Client: My target is a bacterial DUF2188 domain-containing protein: MGKNQHIVPQGDRWGVKGEGNSKCTSLHDTQKEAIDAGRDIAQNQQSELLIHGADGKIREKNSYGNDPFPPRG

My starting binder is this antibody Fv: VH: QVQLVQSGAEVKKPGSSVKVSCKASGYSFTKSIISWVRQAPGQGLEYLGIIILSLDLANYNEKFKGRVTITADKSTSTAYMELSSLRSEDTAVYYCARQEQNEYNLEELKQVWGQGTMVTVSS VL: DVVMTQSPLSLPVTLGQPASISCRSSQSLLFGNGPVELYWFQQRPGQSPRRLIYEGSNRESGVPDRFSGSGSGTDFTLKISRVEAEDVGVYYCMQAIAAPRTFGQGTKLEIK

Structure prediction before any mutation:
Amino acid sequence: MGKNQHIVPQGDRWGVKGEGNSKCTSLHDTQKEAIDAGRDIAQNQQSELLIHGADGKIREKNSYGNDPFPPRG
Amino acid sequence: QVQLVQSGAEVKKPGSSVKVSCKASGYSFTKSIISWVRQAPGQGLEYLGIIILSLDLANYNEKFKGRVTITADKSTSTAYMELSSLRSEDTAVYYCARQEQNEYNLEELKQVWGQGTMVTVSS
Amino acid sequence: DVVMTQSPLSLPVTLGQPASISCRSSQSLLFGNGPVELYWFQQRPGQSPRRLIYEGSNRESGVPDRFSGSGSGTDFTLKISRVEAEDVGVYYCMQAIAAPRTFGQGTKLEIK
Repeated sequence: MGKNQHIVPQGDRWGVKGEGNSKCTSLHDTQKEAIDAGRDIAQNQQSELLIHGADGKIREKNSYGNDPFPPRG
Repeated sequence: QVQLVQSGAEVKKPGSSVKVSCKASGYSFTKSIISWVRQAPGQGLEYLGIIILSLDLANYNEKFKGRVTITADKSTSTAYMELSSLRSEDTAVYYCARQEQNEYNLEELKQVWGQGTMVTVSS
Repeated sequence: DVVMTQSPLSLPVTLGQPASISCRSSQSLLFGNGPVELYWFQQRPGQSPRRLIYEGSNRESGVPDRFSGSGSGTDFTLKISRVEAEDVGVYYCMQAIAAPRTFGQGTKLEIK
């Protein structure tokens, strides 16, 4: 299971940040673009995607690897 | 019970800096988001920035153009806001506010505000 | 920045009567299927602000049920069904859809 991915506000943009990393992996003009990129990473790493609002609160948490019955095939 | 206690009032000259502290008591400081908001005399509220403590990540209102720095010391459960290159229009009460970053059960999570710190900028 | 426009800016109310405060945003506060990113705050004289309503219509714990929030997209309303003496103060709406978070100008509620 890889690092959880956080979607965070960064100035006028949105960042994708791996949990424990000091820097964002990427910056995006919209939250949707950041979410899409972060989802791809979390799915590939079988980790969680945590989406923060502009106030920093976690608005949504999606798990891609903590399923005791993963999809077949 | 979470409380936020801010440092005392300050009188500053234009061009100097001020650093306001915000000490949290209670528990879960590292799961906190600390926001900084100011209010000029007789005026409304203005957002300065946040720090997301679990991520050690600050985000700022771009209108201040790098004059604001928000930090925290987890060992003392204290957040800091530093405003540099002070101008007379920076005269305001500065507030910190805290909330839990994990709000799936919103009835258990309350926003808490500090008492405010008056910063007066005058020559 | 998202502009938040409150109306009225001054609201004298007779004790026991209803009060209504309007807040309009310069852009939609709804992101996808997420909650509405609109919040209401109360600041009593000489006190720090406190949050009354989160995510458009949800009351904070300890806020009397005479306070209600409603609205959609860009137009929001805070209602007080029966104004009490303790309700005197300034009320602010705030959006959290875009950074930086921005407040309305405030509405000063007074008992006349």

Where does it sit?

Consultant: Mainly on the target's strands and loops around His6 to Lys17 and Ile51 to Glu60. Numbering is sequential along each chain, with no antibody scheme. All structures and binding effects here are computed, not measured.

Client: Is light-chain p.Ala99Pro worth synthesizing for tighter binding?

Consultant: Likely yes: predicted binding improves, and this candidate becomes the working design. In CDR-L3, alanine only grazes target Gly11, Asp12 and Ala54, whereas proline nestles against Pro9, Gly11, Asp12 and Trp14. Its ring plausibly fills space while stiffening the binder's loop.

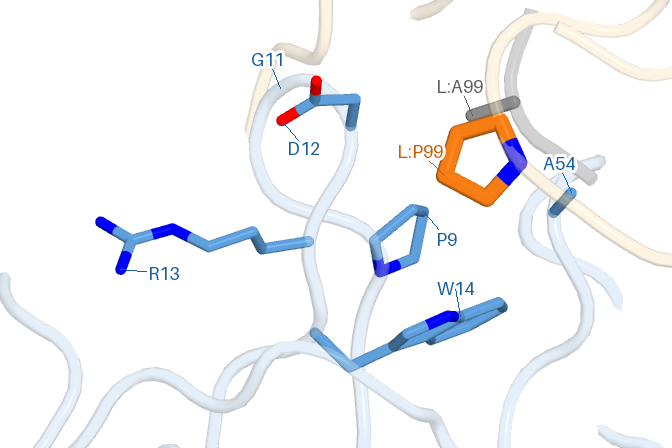
Light p.Ala99Pro, old side chain gray and new orange, with target Pro9, Gly11, Asp12 and Trp14 in blue. The close-ups each come from a single predicted structure, whose polar contacts are dashed; the description keeps to bonds found in a majority of the models.

Client: Is light p.Phe31Trp going to bind worse?

Consultant: No, about equally in the prediction, so phenylalanine stays. Both rings, in CDR-L1, lie against target Gln31, Ile51 and Arg59. Tryptophan adds a hydrogen bond to Gln31 and contact with Glu60, without evident benefit.

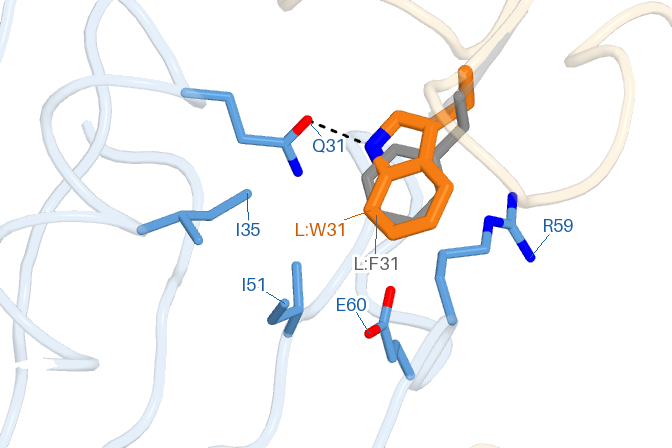
Light p.Phe31Trp with target Gln31, Ile51, Arg59 and Glu60.

Client: With heavy p.Glu100Ala, heavy p.Leu109Phe and light p.Ala96Phe, is the complex more or less stable?

Consultant: Far less stable, as modelled. Both heavy CDR-H3 positions have little or no target contact, before or after. Light Ala96, in CDR-L3, shares a backbone hydrogen bond with target Ala54; phenylalanine loses it and leans on Asp55. Heavy Gln99's hydrogen bond to target Asp55 also disappears. Crowding is plausible, but no single replacement can be blamed.

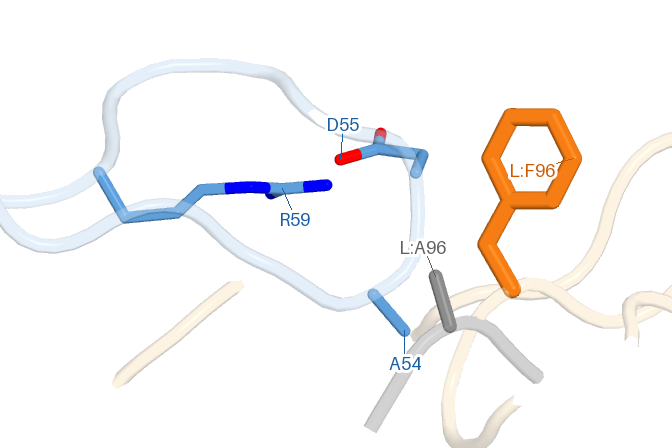
Light p.Ala96Phe with target Ala54, Asp55 and Arg59.

Client: Assuming light p.Glu37Asp were built, would it beat the working design?

Consultant: Probably not; they are predicted to be even. The shorter CDR-L1 acid keeps the salt bridge to target Arg59, though it no longer rests against that residue. Glutamate stays.

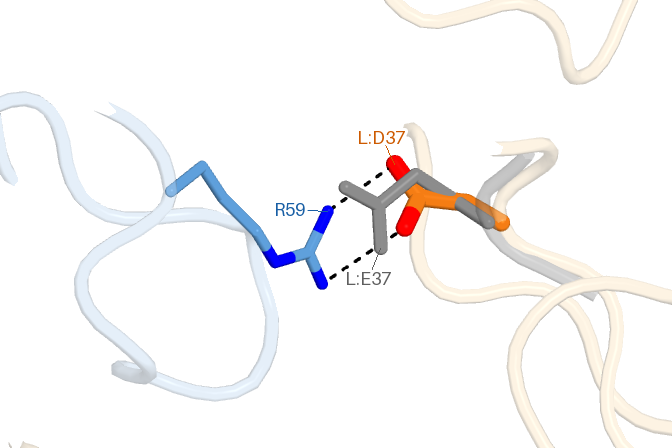
Light p.Glu37Asp with target Arg59.

Client: Is heavy p.Leu55Thr worth making?

Consultant: No, it is expected to bind far worse. This CDR-H2 leucine lies against target His6, and smaller, polar threonine may give up useful hydrophobic cover. The candidate cannot be placed reliably on the target, so that explanation is tentative.

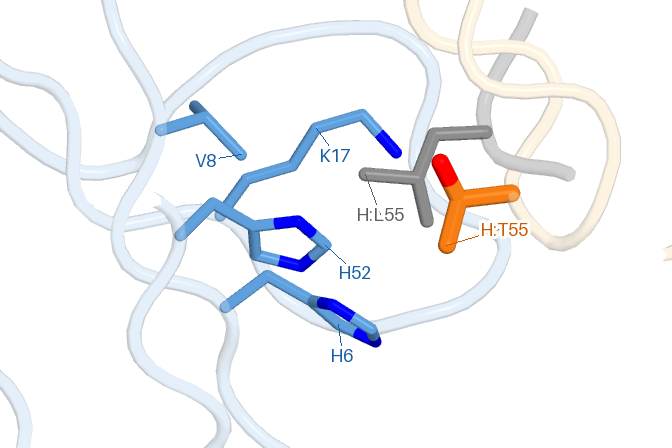
Heavy p.Leu55Thr with target His6, Val8, Lys17 and His52.

Client: Do heavy p.Asn59Phe, light p.Phe31Met and light p.Arg101Tyr together weaken binding?

Consultant: Yes, predicted binding is far worse. Heavy Asn59, in CDR-H2, touches target Pro9 and Gln10 and hydrogen-bonds to Gly11's backbone; phenylalanine, lacking the amide, keeps only Pro9. Light Met31 retains target Gln31 but loses Ile51 and Arg59, while light Tyr101 meets target Ala54 and Asp55 as arginine does. The losses probably matter, though their shares are unresolved.

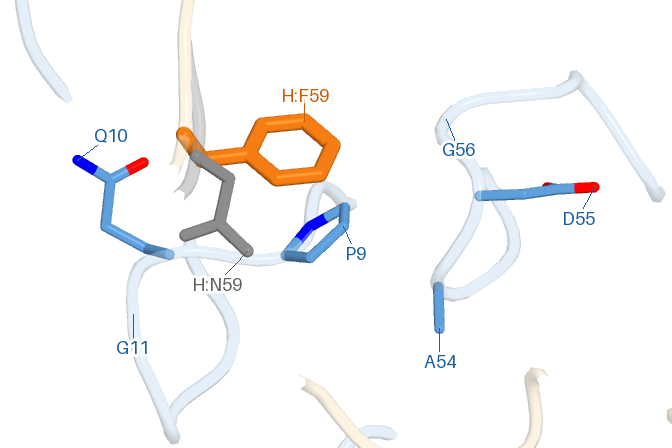
Heavy p.Asn59Phe with target Pro9, Gln10 and Gly11.

Client: Would light p.Ala96Arg make the complex more or less stable?

Consultant: Much less stable, by computation. Arginine gains a salt bridge to target Asp55, but loses alanine's backbone bond to Ala54 and brings positive charge near Lys57 and Arg59. Heavy Gln99's hydrogen bond to target Asp55 goes too. Bulk and repulsion seem to outweigh the new pairing.

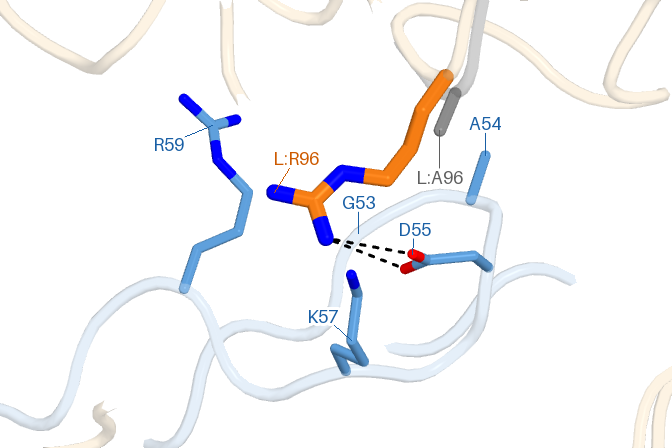
Light p.Ala96Arg with target Ala54, Asp55, Lys57 and Arg59.

Client: Would heavy p.Ile33Phe outdo the working design?

Consultant: Probably not; they are modelled as level, so isoleucine stays. From CDR-H1 it touches target Asp55, Gly56 and Lys57, and phenylalanine drops Asp55. Heavy Gln99 and light Tyr39 lose hydrogen bonds, while heavy Gln101 and Leu106 gain contact with target Lys57 and Ile58 respectively, perhaps compensating.

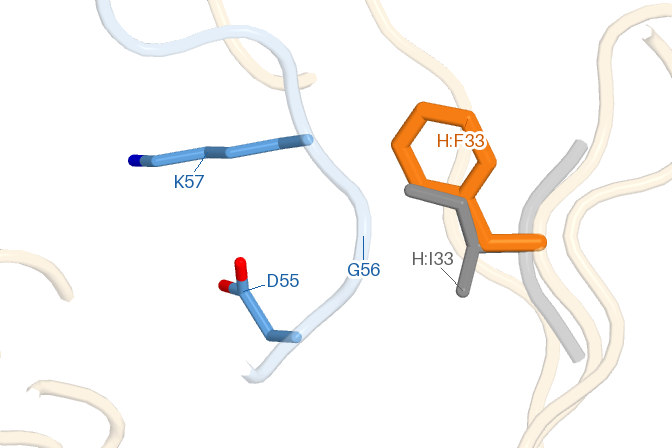
Heavy p.Ile33Phe with target Asp55, Gly56 and Lys57.

Client: If I want tighter binding, is light p.Arg101Val worth synthesizing?

Consultant: Likely yes: the predicted gain is large, and valine joins light Pro99 in the working design. Both arginine and valine reach target Ala54 and Asp55 from CDR-L3, and light Phe31 now also meets target Glu60. That hardly explains the gain. Possibly compact valine avoids the cost of confining and desolvating a long, charged side chain.

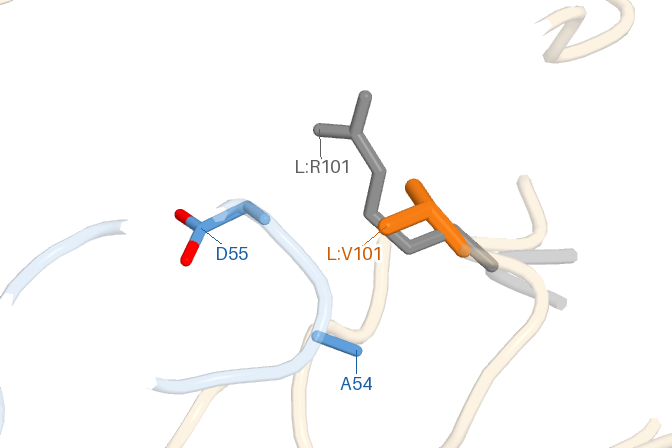
Light p.Arg101Val with target Ala54 and Asp55.

Client: Is heavy p.Gln101Phe going to bind worse than that?

Consultant: No, the expected binding is about equal, and glutamine stays. Phenylalanine keeps this CDR-H3 position against target Ile58 but loses their backbone hydrogen bond, and heavy Gln99 loses its bond to target Asp55. New links to target Lys57, a salt bridge from heavy Glu108 and a hydrogen bond from light Tyr39, may offset that.

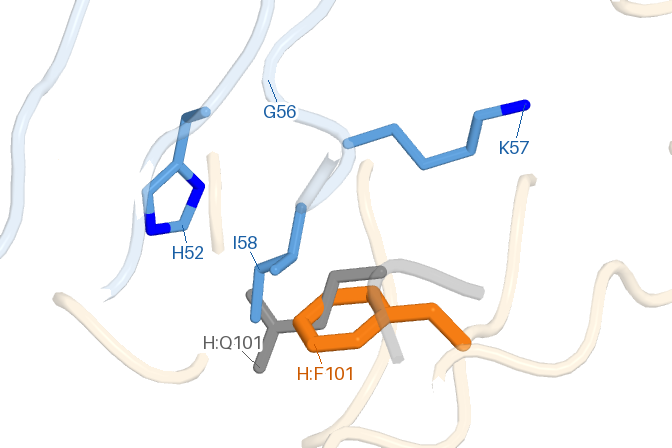
Heavy p.Gln101Phe with target Lys57 and Ile58.

Client: If light p.Tyr39His goes in, does stability rise or fall?

Consultant: Computed stability is about the same, so tyrosine remains. In this comparison the CDR-L1 tyrosine only brushes target Asp55, and histidine brushes Asp55 and Arg59. Added contacts elsewhere, including a salt bridge from light Glu55 to target Arg59, bring no clear advantage.

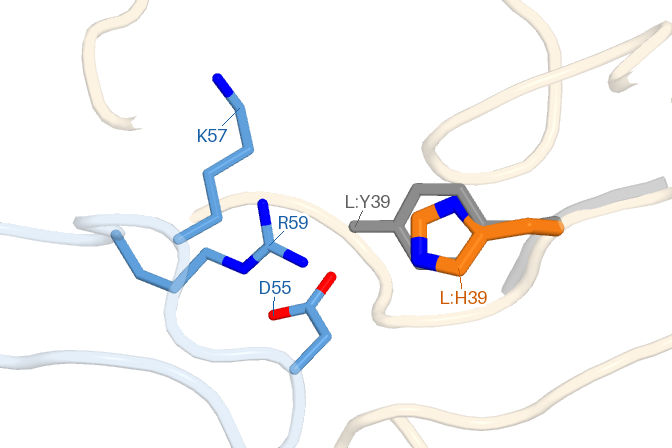
Light p.Tyr39His with target Asp55, Lys57 and Arg59.

Client: If built, would heavy p.Leu109Met beat the working design?

Consultant: Probably not; the prediction is a tie, and leucine stays. It just skims target Lys57, and methionine makes no lasting contact, suggesting a peripheral position.

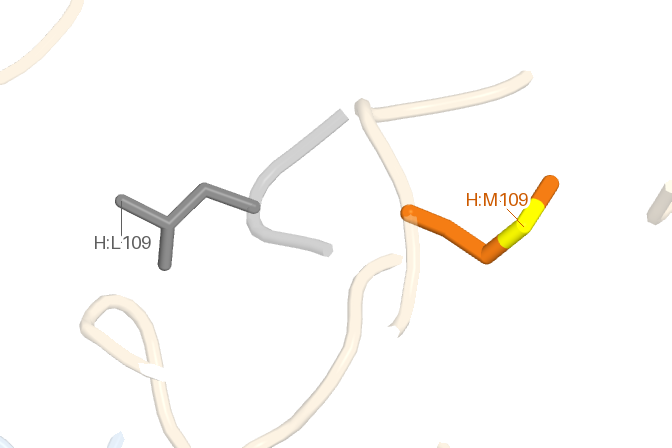
Heavy p.Leu109Met, with the old binder laid onto the new pose.

Client: With light Val101 in place, is light p.Glu37Asp worth making?

Consultant: Probably not; modelled binding looks unchanged, so glutamate is kept. Both acids rest on target Arg59 and form a salt bridge with it. Aspartate avoids glutamate's close approach to negatively charged target Asp55, but light Phe31 loses target Gln31, so small effects may cancel.

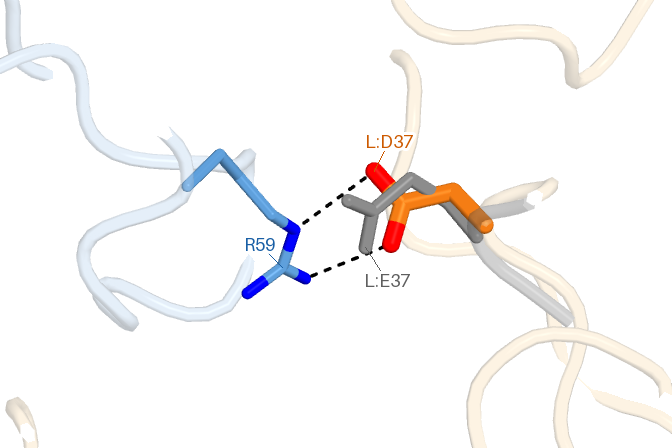
Light p.Glu37Asp beside target Arg59.

Client: Will light p.Glu37Trp, p.Ala98Trp and p.Pro99Met together bind worse?

Consultant: Yes, far worse by prediction. Light Trp37 touches target Arg59 without the salt bridge, and light Trp98, like alanine, hardly reaches the target. Light Met99 spreads farther than proline, onto target Gly11 and Arg13, while light Phe31 loses target Ile51 and Glu60. Lost charge pairing or loop rigidity could contribute, but this candidate cannot separate them.

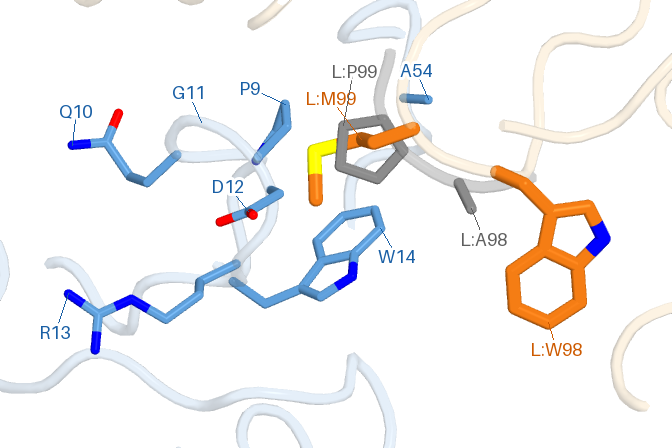
Light p.Pro99Met and p.Ala98Trp with target Pro9, Asp12, Arg13, Trp14 and Ala54.

Client: With heavy p.Leu57Phe, p.Glu100Pro and p.Tyr104Glu, is the complex more or less stable?

Consultant: More stable, as predicted, and all three enter the working design. In CDR-H2, heavy Phe57 keeps leucine's contacts with target Val8 and Lys17 and extends to Gln10 and Cys24. In CDR-H3, heavy Pro100 grazes target Lys57 as glutamate does, and heavy Glu104 loses tyrosine's faint touch on target Lys61. Heavy Glu103 gains a salt bridge to target Lys57. The broader ring or an adjusted loop may help; credit belongs to the set.

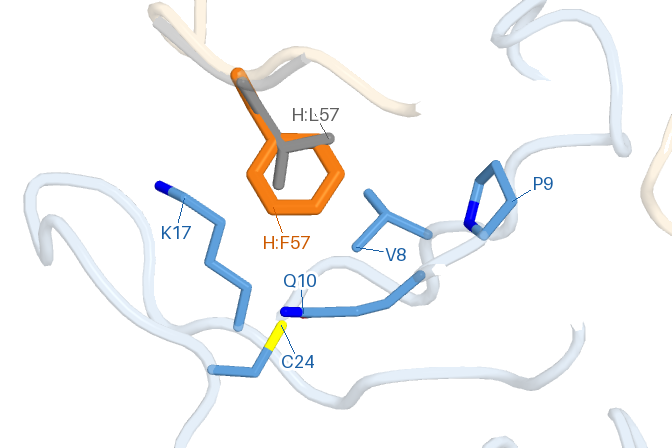
Heavy p.Leu57Phe with target Val8, Gln10, Lys17 and Cys24.

Client: Which design is best overall?

Consultant: The one carrying light p.Ala99Pro and p.Arg101Val with heavy p.Leu57Phe, p.Glu100Pro and p.Tyr104Glu. It is predicted to bind far better than the start, with a confidently modelled interface. Its sequence is: VH: QVQLVQSGAEVKKPGSSVKVSCKASGYSFTKSIISWVRQAPGQGLEYLGIIILSLDFANYNEKFKGRVTITADKSTSTAYMELSSLRSEDTAVYYCARQPQNEENLEELKQVWGQGTMVTVSS VL: DVVMTQSPLSLPVTLGQPASISCRSSQSLLFGNGPVELYWFQQRPGQSPRRLIYEGSNRESGVPDRFSGSGSGTDFTLKISRVEAEDVGVYYCMQAIAPPVTFGQGTKLEIK

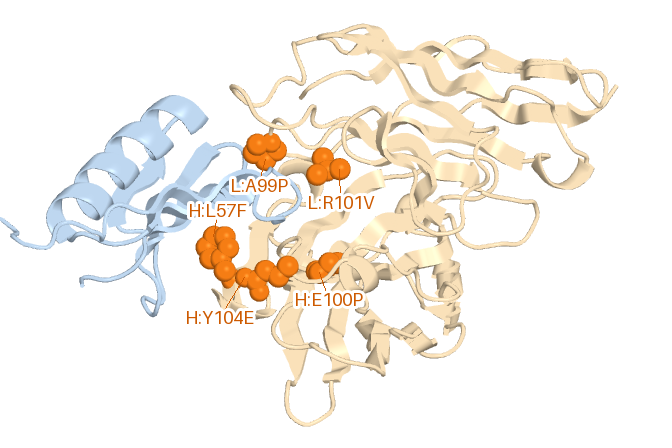
The whole final complex, target pale blue and binder pale orange, with side chains that differ from the start as orange spheres.

Client: What does this target want from a binder?

Consultant: The predictions favor a compact CDR-L3: light Val101 against target Ala54 and Asp55, light Ala96 bonded to target Ala54's backbone, and light Pro99 against target Pro9 and Trp14.

In CDR-H2 they favor hydrophobic cover, with heavy Leu55 on target His6 and heavy Phe57 across target Val8 and Lys17, beside polar heavy Asn59 bonding to target Gly11. Support for Phe57 and Asn59 comes only from combined replacements.

Around target Arg59 they favor an aromatic ring at light 31 and either acid at light 37. CDR-H3 meets target Asp55, Lys57 and Ile58 through heavy Gln99, Glu103 and Gln101 respectively.

They argue against threonine at heavy 55 and arginine at light 96 and, less certainly, against other bulk at light 96 or removing the acid at light 37. Extra contacts alone, even salt bridges, do not reliably improve predicted binding.